# Side-chain substitutions in a nanobody designed against 3-oxoacyl-ACP reductase

The binder covers a composite surface on 3-oxoacyl-ACP reductase from Actinomycetes: a largely nonpolar helical face, a neighboring asparagine-bearing loop, and a hydrophobic patch beyond it. The binder is a 115-residue nanobody, numbered sequentially along its chain rather than by an antibody scheme. All structures and binding effects described here are computed, not measured.

Target sequence: MRTRTPHHYLVNNAGNSAQTPLGSTSVETVDALFAVHFKGVFFLTQALAPVLTDGGAIVNLSSGLARFAGDGWSVYGAMKGAIDVLSRYLAKELGPRGIRVNSVAPGPIATDFGGGTMRDNEQARSHMAAQAALGRVGEPDDIGPLIATMLSDRTHWITGQRVEASGGTLL

Starting design: QVQLQESGGGLVQAGGSLRLSCAVSGIDFGLYTFYWYRQAPGKQRELVAIIYGDVFRYYADSAKGRFTISRDNTKNTVYLQMDNLKPEDTAVYYCNANLIFWSYWGQGTQVTVSS

Co-folded model of the target and the binder:
């Protein structure tokens, strides 16, 4: 519950990830992914929605992996797809209060995610950059300002939408 | 500079209790989701508990009913209260912080439960 204006908006973040190859994935791995990427998002939103200011906004973190298939990312991608759907339902439910709900789906970003592959592996980074219309993998600065804008009055007519920020990856 | 510093580990008899702490600096503490993991010698690191915001907690089956994760936003500290400890809880315990693409790990604290 950390906002500049108390309870104007909520950002539901991504948690840890894990790969889930078919045939060798444990129940515990799936339970943890479901707990953090779906249940945590839903229940935090349920707890905070009553104290959000009318006219506020929610951004939920999705992923490009909800749209394009990455080897070994089936459960993570499915959970992020569920977040896209949840965002649309919440937008409808909270619309009468003027509260907007959208998801932001980042593409490959040079961070510690996935063991840091996009940050540290030049060949993997170059391969993904070649798949992006804008010719590069992203940086955290490509996403943070988008989230801030989606929460602001500048996007007051946008609700129930999935906004992918991937530099045009795998179009 | 992000730092996660675990403490509170040690040697304890079976049936005893320990409280682990993870002191966090260099990040906006309130925005992060926190995890406790553990790793016994020769085994894979396994999830123990998650705290998402102040309202949602998840526990692995091995921890349910015995361990409690909590956070204190005024002290930027995450806790793991471990009760009714068993020899199989012997491991290095790691604190992990996650936000969007950022993931940070502590150095770990050893917990040893004697039979």
């Amino acid at each position: 519950m950390r906002t500049r204006t108390p309870h104007h908006y909520l950002v539901n973040n991504a948690g840890n990830s894990a790969q889930t190859p078919l045939g060798s994935t444990s129940v515990e791995t799936v339970d943890a992914l479901f707990a953090v990427h779906f249940k945590g998002v839903f229940f935090l939103t349920q707890a905070l929605a009553p104290v959000l200011t009318d006219g506020g906004a929610i951004v939920n973190l999705s992923s490009g992996l909800a749209r394009f298939a990455g080897d070994g990312w089936s459960v993570y991608g499915a959970m992020k797809g569920a977040i896209d759907v949840l965002s649309r339902y919440l937008a409808k439910e909270l619309g009468p209060r003027g509260i907007r709900v959208n998801s932001v789906a980042p593409g490959p970003i040079a961070t510690d995610f996935g063991g840091g592959t996009m940050r540290d592996n030049e060949q993997a980074r170059s391969h993904m950059a070649a798949q992006a219309a804008l010719g590069r993998v992203g940086e955290p600065d490509d996403i943070g300002p988008l989230i801030a804008t989606m929460l602001s009055d500048r996007t007051h007519w946008i609700t129930g939408q999935r906004v992918e920020a991937s530099g045009g990856t795998l179009l | 500079q992000v730092q996660l510093q675990e403490s509170g580990g040690g040697l304890v008899q079976a049936g005893g209790s320990l409280r682990l702490s993870c002191a966090v600096s260099g990040i906006d503490f309130g925005l992060y989701t926190f995890y406790w993991y553990r790793q016994a010698p020769g085994k894979q690191r396994e999830l123990v508990a998650i705290i998402y915001g102040d309202v949602f907690r998840y526990y692995a089956d091995s921890a349910k009913g015995r361990f409690t994760i909590s956070r204190d936003n005024t002290k930027n500290t995450v806790y793991l209260q471990m009760d009714n400890l068993k020899p199989e809880d012997t491991a290095v315990y790691y604190c992990n912080a996650n936000l969007i693409f950022w993931s940070y790990w502590g150095q770990g604290t050893q917990v040893t439960v004697s039979s």

Initially, CDR2 lies along the target helix from D31 to A47. Binder Y35, Y37, N96 and N98 hydrogen-bond to target N16, while CDR3 residues I100, F101 and W102 reach the patch containing target L61, P140 and I143. Substitutions always refer to the binder, and each mutant is built on the running best and compared with it.

## L31→Y + Y52→V

Predicted binding is examined for L31→Y + Y52→V, and the result is a gain over the starting design. In CDR2, valine keeps the tyrosine's packing against target G40 and L44, so a small side chain appears sufficient there. In CDR1, L31 grazes target N13, whereas Y31 has no stable partner. These contacts do not explain the gain, but the mutant becomes the running best.

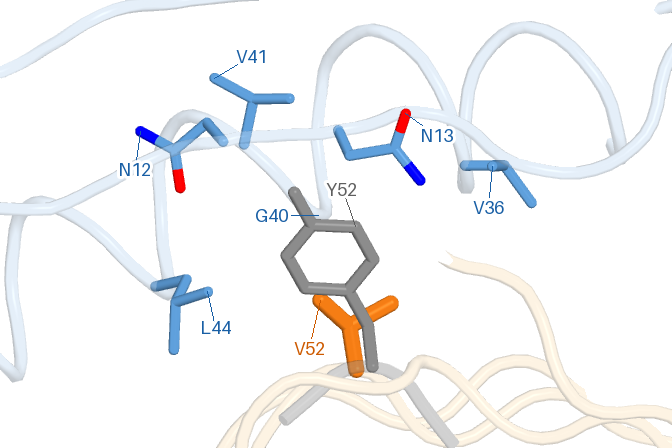
Y52→V near target V36, G40 and L44, with the old side chain gray, the new one orange and target residues blue. The close-ups each come from a single predicted structure, whose polar contacts are dashed; the discussion ignores those that don't recur across predictions.

## D28→I + Y31→L + V52→Y

Modeling suggests that D28→I + Y31→L + V52→Y greatly loosens binding. No reliable pose emerges. The mutant undoes both earlier substitutions and replaces a CDR1 aspartate that has no steady contact with a hydrophobic residue; their shares in the loss cannot be separated.

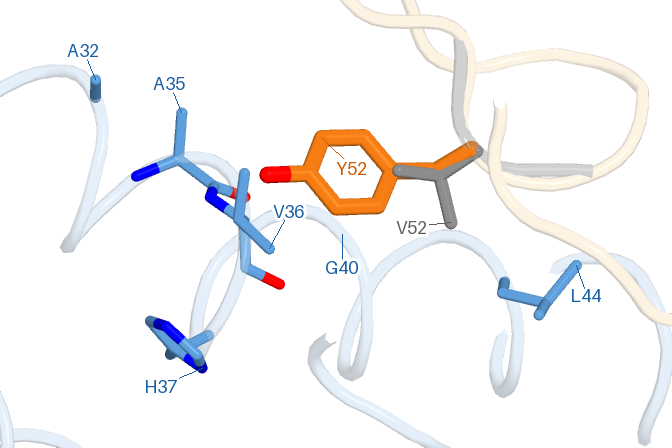
V52→Y, laid onto the earlier pose, near target V36, G40 and L44.

## V55→T + F56→V

The predicted outcome of V55→T + F56→V is a large loss of engagement. Binder V55 ordinarily rests on target L44 and A47, and F56 spans A35, K39, G40 and F43. Neither replacement holds a contact, and the nanobody adopts a different pose. Adding a hydroxyl and removing a ring probably leaves too little nonpolar surface to anchor CDR2.

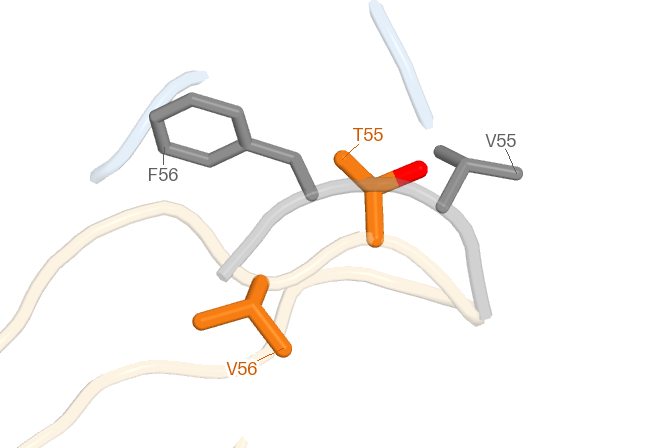
V55→T + F56→V, with the old binder laid onto the new pose and no target residue close enough to draw.

## F56→E + N96→Q + L99→W

For F56→E + N96→Q + L99→W, computed binding falls far below the running best. The pose is too uncertain to assign contacts. Glutamate puts a charge where the ring covers the target helix, glutamine lengthens a hydrogen-bonding partner of target N16, and tryptophan adds bulk beside target N13. Any of these could be responsible.

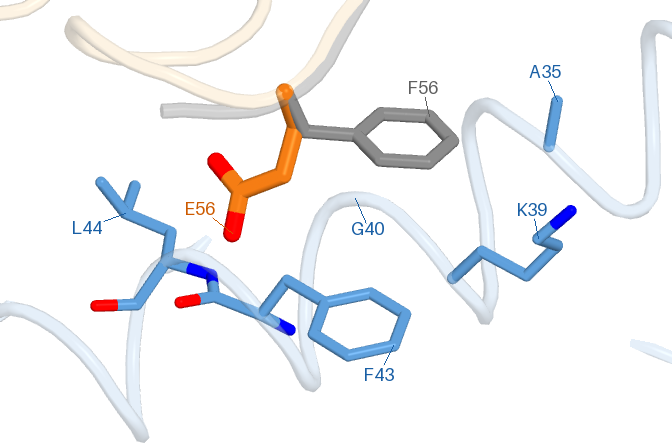
F56→E, laid onto the earlier pose, near target K39, G40 and F43.

## F56→L + N98→T

The modeled complex indicates that F56→L + N98→T weakens binding. Leucine retains target A35 and K39 but not G40 or F43, suggesting that it cannot match the ring's coverage. Threonine trades the hydrogen bond to target N16 for a backbone-mediated one with N13, and binder Y35 loses its packing on target V36. Either substitution may contribute.

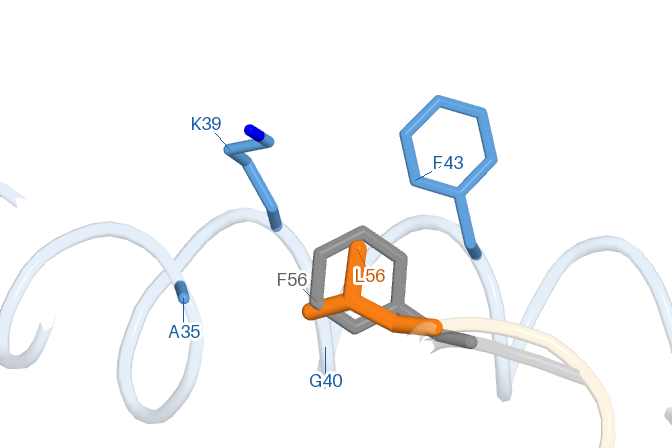
F56→L beside target A35, K39, G40 and F43.

## V52→I + L99→T

The expected effect of V52→I + L99→T is improved engagement. Isoleucine keeps target G40 but loses L44, while threonine packs on target N13 as leucine does. Elsewhere, binder F101 and S103 gain backbone-mediated hydrogen bonds with target D112, although N96 releases target N16 and F101 leaves target P106 and I109. This resettling of CDR3 may underlie the gain, and both substitutions are carried forward.

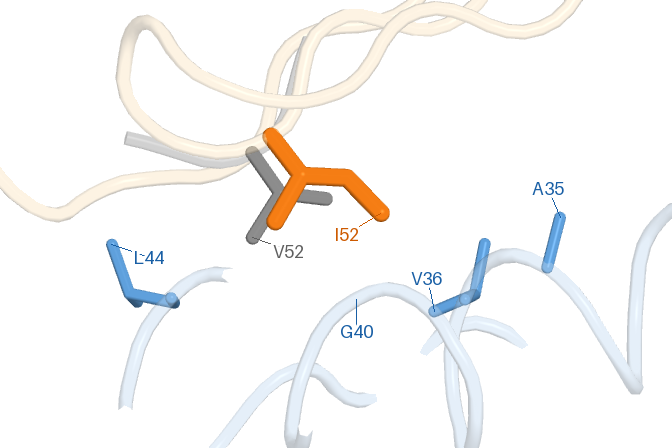
V52→I near target V36, G40 and L44.

## I52→V + I100→H

With I52→V + I100→H, predicted binding is roughly at parity with the running best. Valine still touches target G40. Histidine preserves the backbone pairing with target N13 and packing on L61, and adds contact with P106, while binder F101 loses target P140. These shifts may offset one another, and the running best stands.

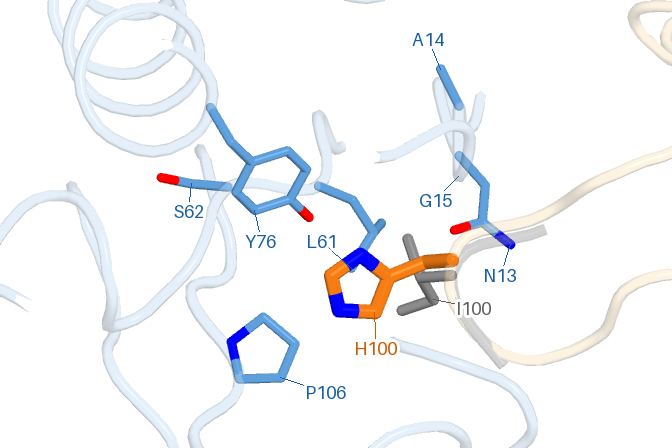
I100→H among target N13, L61 and P106.

## Y35→R + Y58→S + I100→V

The model suggests that Y35→R + Y58→S + I100→V sharply weakens binding. No dependable pose is found. The mutant removes the ring against target N16 and the ring across target D31, A32 and A35, and shortens the side chain on target L61. Eroding these supports together plausibly exceeds what the interface tolerates.

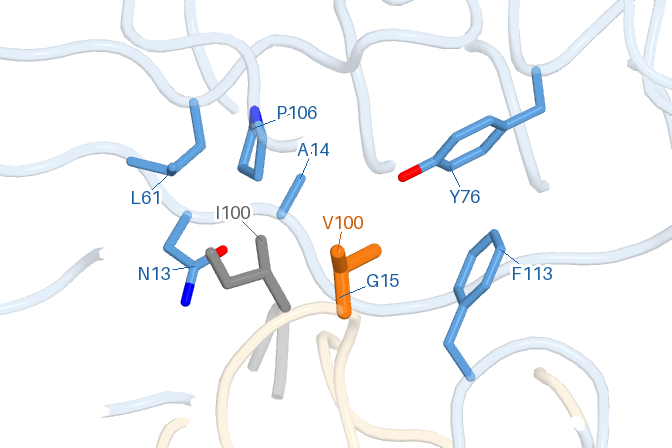
I100→V near target N13, L61 and P106.

## Y35→I + I100→L + S103→W

The computed outcome of Y35→I + I100→L + S103→W is a large loss. The binder again lacks a credible placement. Isoleucine removes the ring beside target N16, leucine reshapes the side chain on target L61, and tryptophan may crowd the hydrogen bond to target D112. Both mutants lacking binder Y35 fare badly, though neither isolates it.

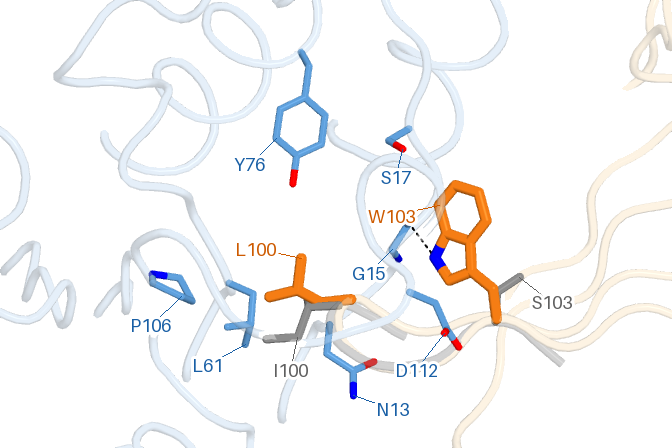
I100→L + S103→W near target N13, L61 and D112.

## F29→S + T99→I

For F29→S + T99→I, predicted binding is far poorer than that of the running best. Position 29 has no steady contact with either side chain. Isoleucine only brushes target N13, against which threonine packs, and the pose shifts. The local change is small for so large a loss.

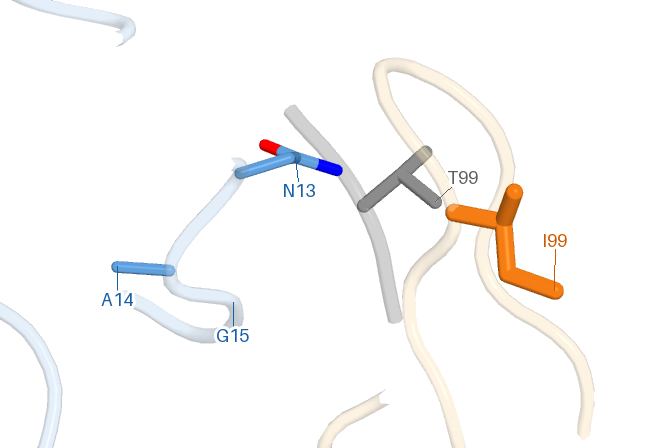
T99→I beside target N13, A14 and G15.

## F29→S + T33→V

Modeling suggests that F29→S + T33→V leaves binding essentially unchanged. Replacing a hydroxyl with a methyl turns a marginal contact with target A14 into packing, without evident benefit, and the mutant is not retained. Because S29 is tolerated here, T99→I is the likelier cause of the preceding loss.

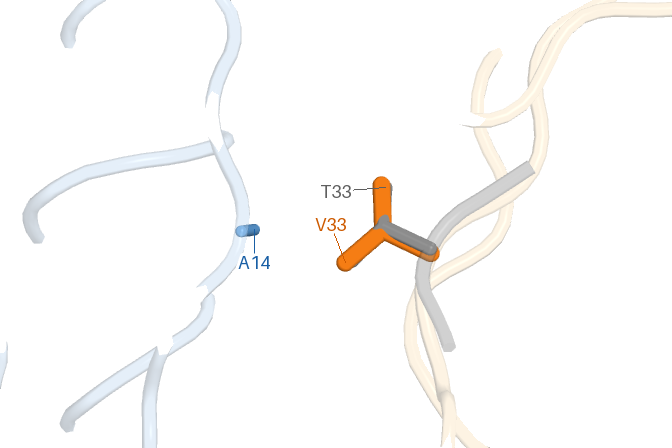
T33→V beside target A14.

## Y31→L + I52→V + T99→I

The predicted consequence of Y31→L + I52→V + T99→I is much weaker engagement. L31 grazes target N13, V52 recovers target L44, and I99 packs on target N13, so the contacts offer no explanation. Since V52 is tolerated elsewhere, suspicion falls on losing Y31 or on I99 in this setting.

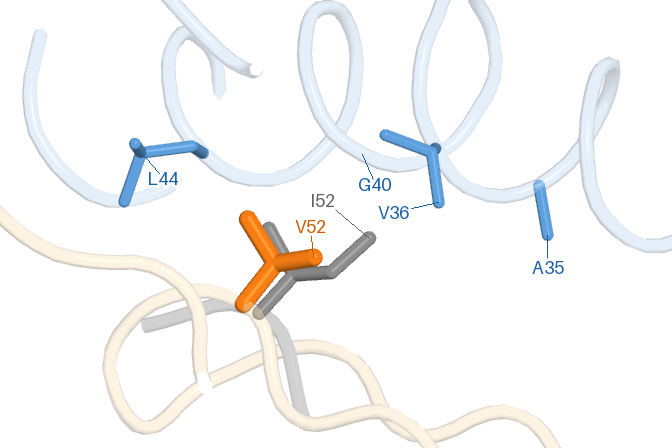
I52→V near target V36, G40 and L44.

## I52→L + T99→H

For I52→L + T99→H, computed binding shows a loss relative to the running best. Leucine still packs on target G40, whereas histidine scarcely reaches target N13. The looser CDR3 contact or the loss of β-branching at position 52 might be responsible.

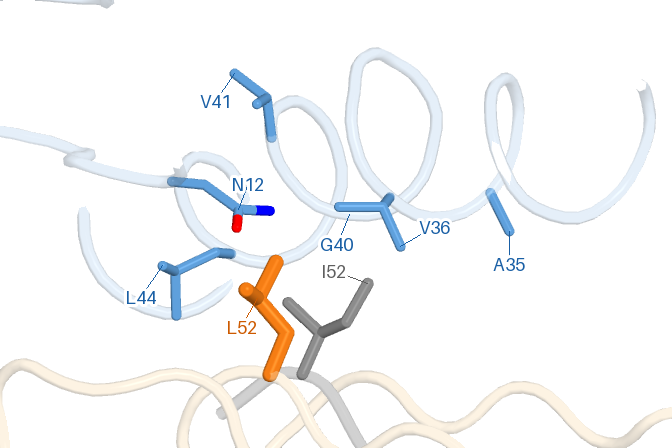
I52→L near target V36, G40 and L44.

## Y58→D + N98→F + S103→N

The model indicates that Y58→D + N98→F + S103→N greatly loosens binding. No trustworthy pose results. Aspartate replaces a packing ring with a negative charge near target D31, where repulsion is plausible. Phenylalanine may crowd target A14, G15 and N16, which N98 touches only lightly, and asparagine alters the residue bonded to target D112.

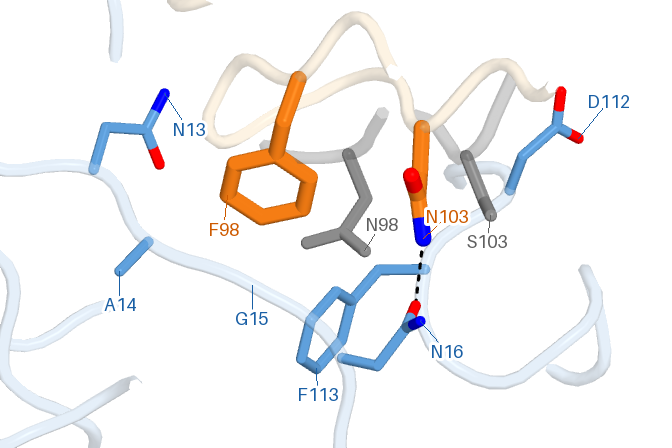
N98→F + S103→N near target G15, N16 and D112.

## D28→P + F29→S + I52→V

The expected outcome of D28→P + F29→S + I52→V is improved engagement. Positions 28 and 29 still make no steady contact, but nearby binder Y32 now packs on target L44 and L48, and V52 regains target L44. Proline may restrain CDR1 in a shape suited to this leucine pair, although it is not tested alone. This mutant becomes the running best.

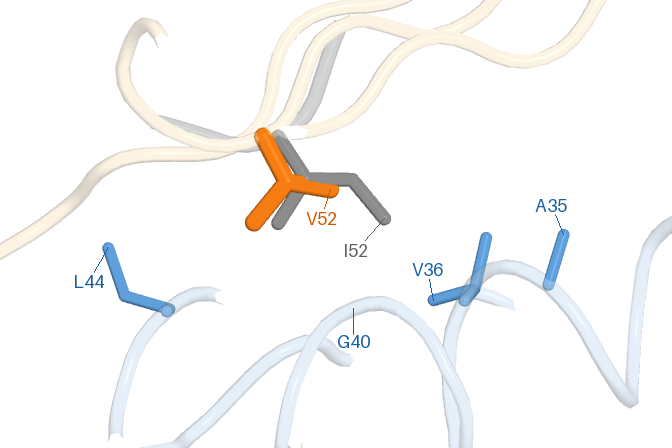
I52→V beside target V36, G40 and L44.

## Y58→F + T99→I + I100→H

For Y58→F + T99→I + I100→H, predicted binding shows a gain over the running best. Phenylalanine keeps the packing on target D31, A32 and A35, so the hydroxyl appears dispensable. CDR3 loosens: I99 has no stable contact, H100 only grazes target N13, and F101 loses its backbone bond with target D112. Meanwhile, binder Y31 takes over from Y32 on target L44 and L48 and also reaches H7, which may compensate. All three substitutions are kept, including I99, whose earlier association with losses evidently depends on context.

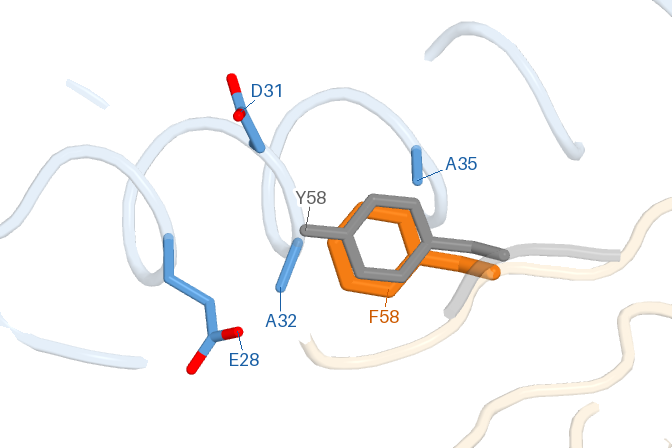
Y58→F beside target D31, A32 and A35.

## What the target wants from a binder

The overall best design is this last mutant, which has a confidently modeled interface and is predicted to bind far better than the start. It carries D28→P + F29→S + L31→Y + Y52→V + Y58→F + L99→I + I100→H.

Final design: QVQLQESGGGLVQAGGSLRLSCAVSGIPSGYYTFYWYRQAPGKQRELVAIIVGDVFRFYADSAKGRFTISRDNTKNTVYLQMDNLKPEDTAVYYCNANIHFWSYWGQGTQVTVSS

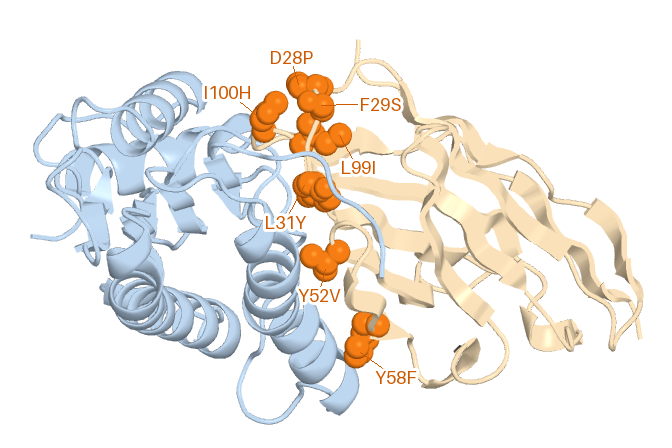
The whole final complex, with the target pale blue, the binder pale orange and side chains that differ from the start as orange spheres.

The predictions favor nonpolar coverage of the target helix: aromatic rings at binder positions 56 and 58, valine at 55, and valine or isoleucine at 52 against target G40. Binder Y31 extends this coverage to target L48, possibly helped by P28, while binder D54 forms salt bridges with target R2 and R4.

At target N16, the favored design keeps hydrogen-bonding side chains at binder Y35, Y37, N96 and N98. Its large hydrophobic F101 and W102 cover the patch around target T111 and P140, with a small S103 beside target D112. Positions 99 and 100 are more flexible in their requirements and must be judged together with the rest of the sequence.

The predictions disfavor shrinking or charging positions 56 and 58, replacing Y35, and adding bulk at 98 or 103, although each of these warnings rests on combined substitutions.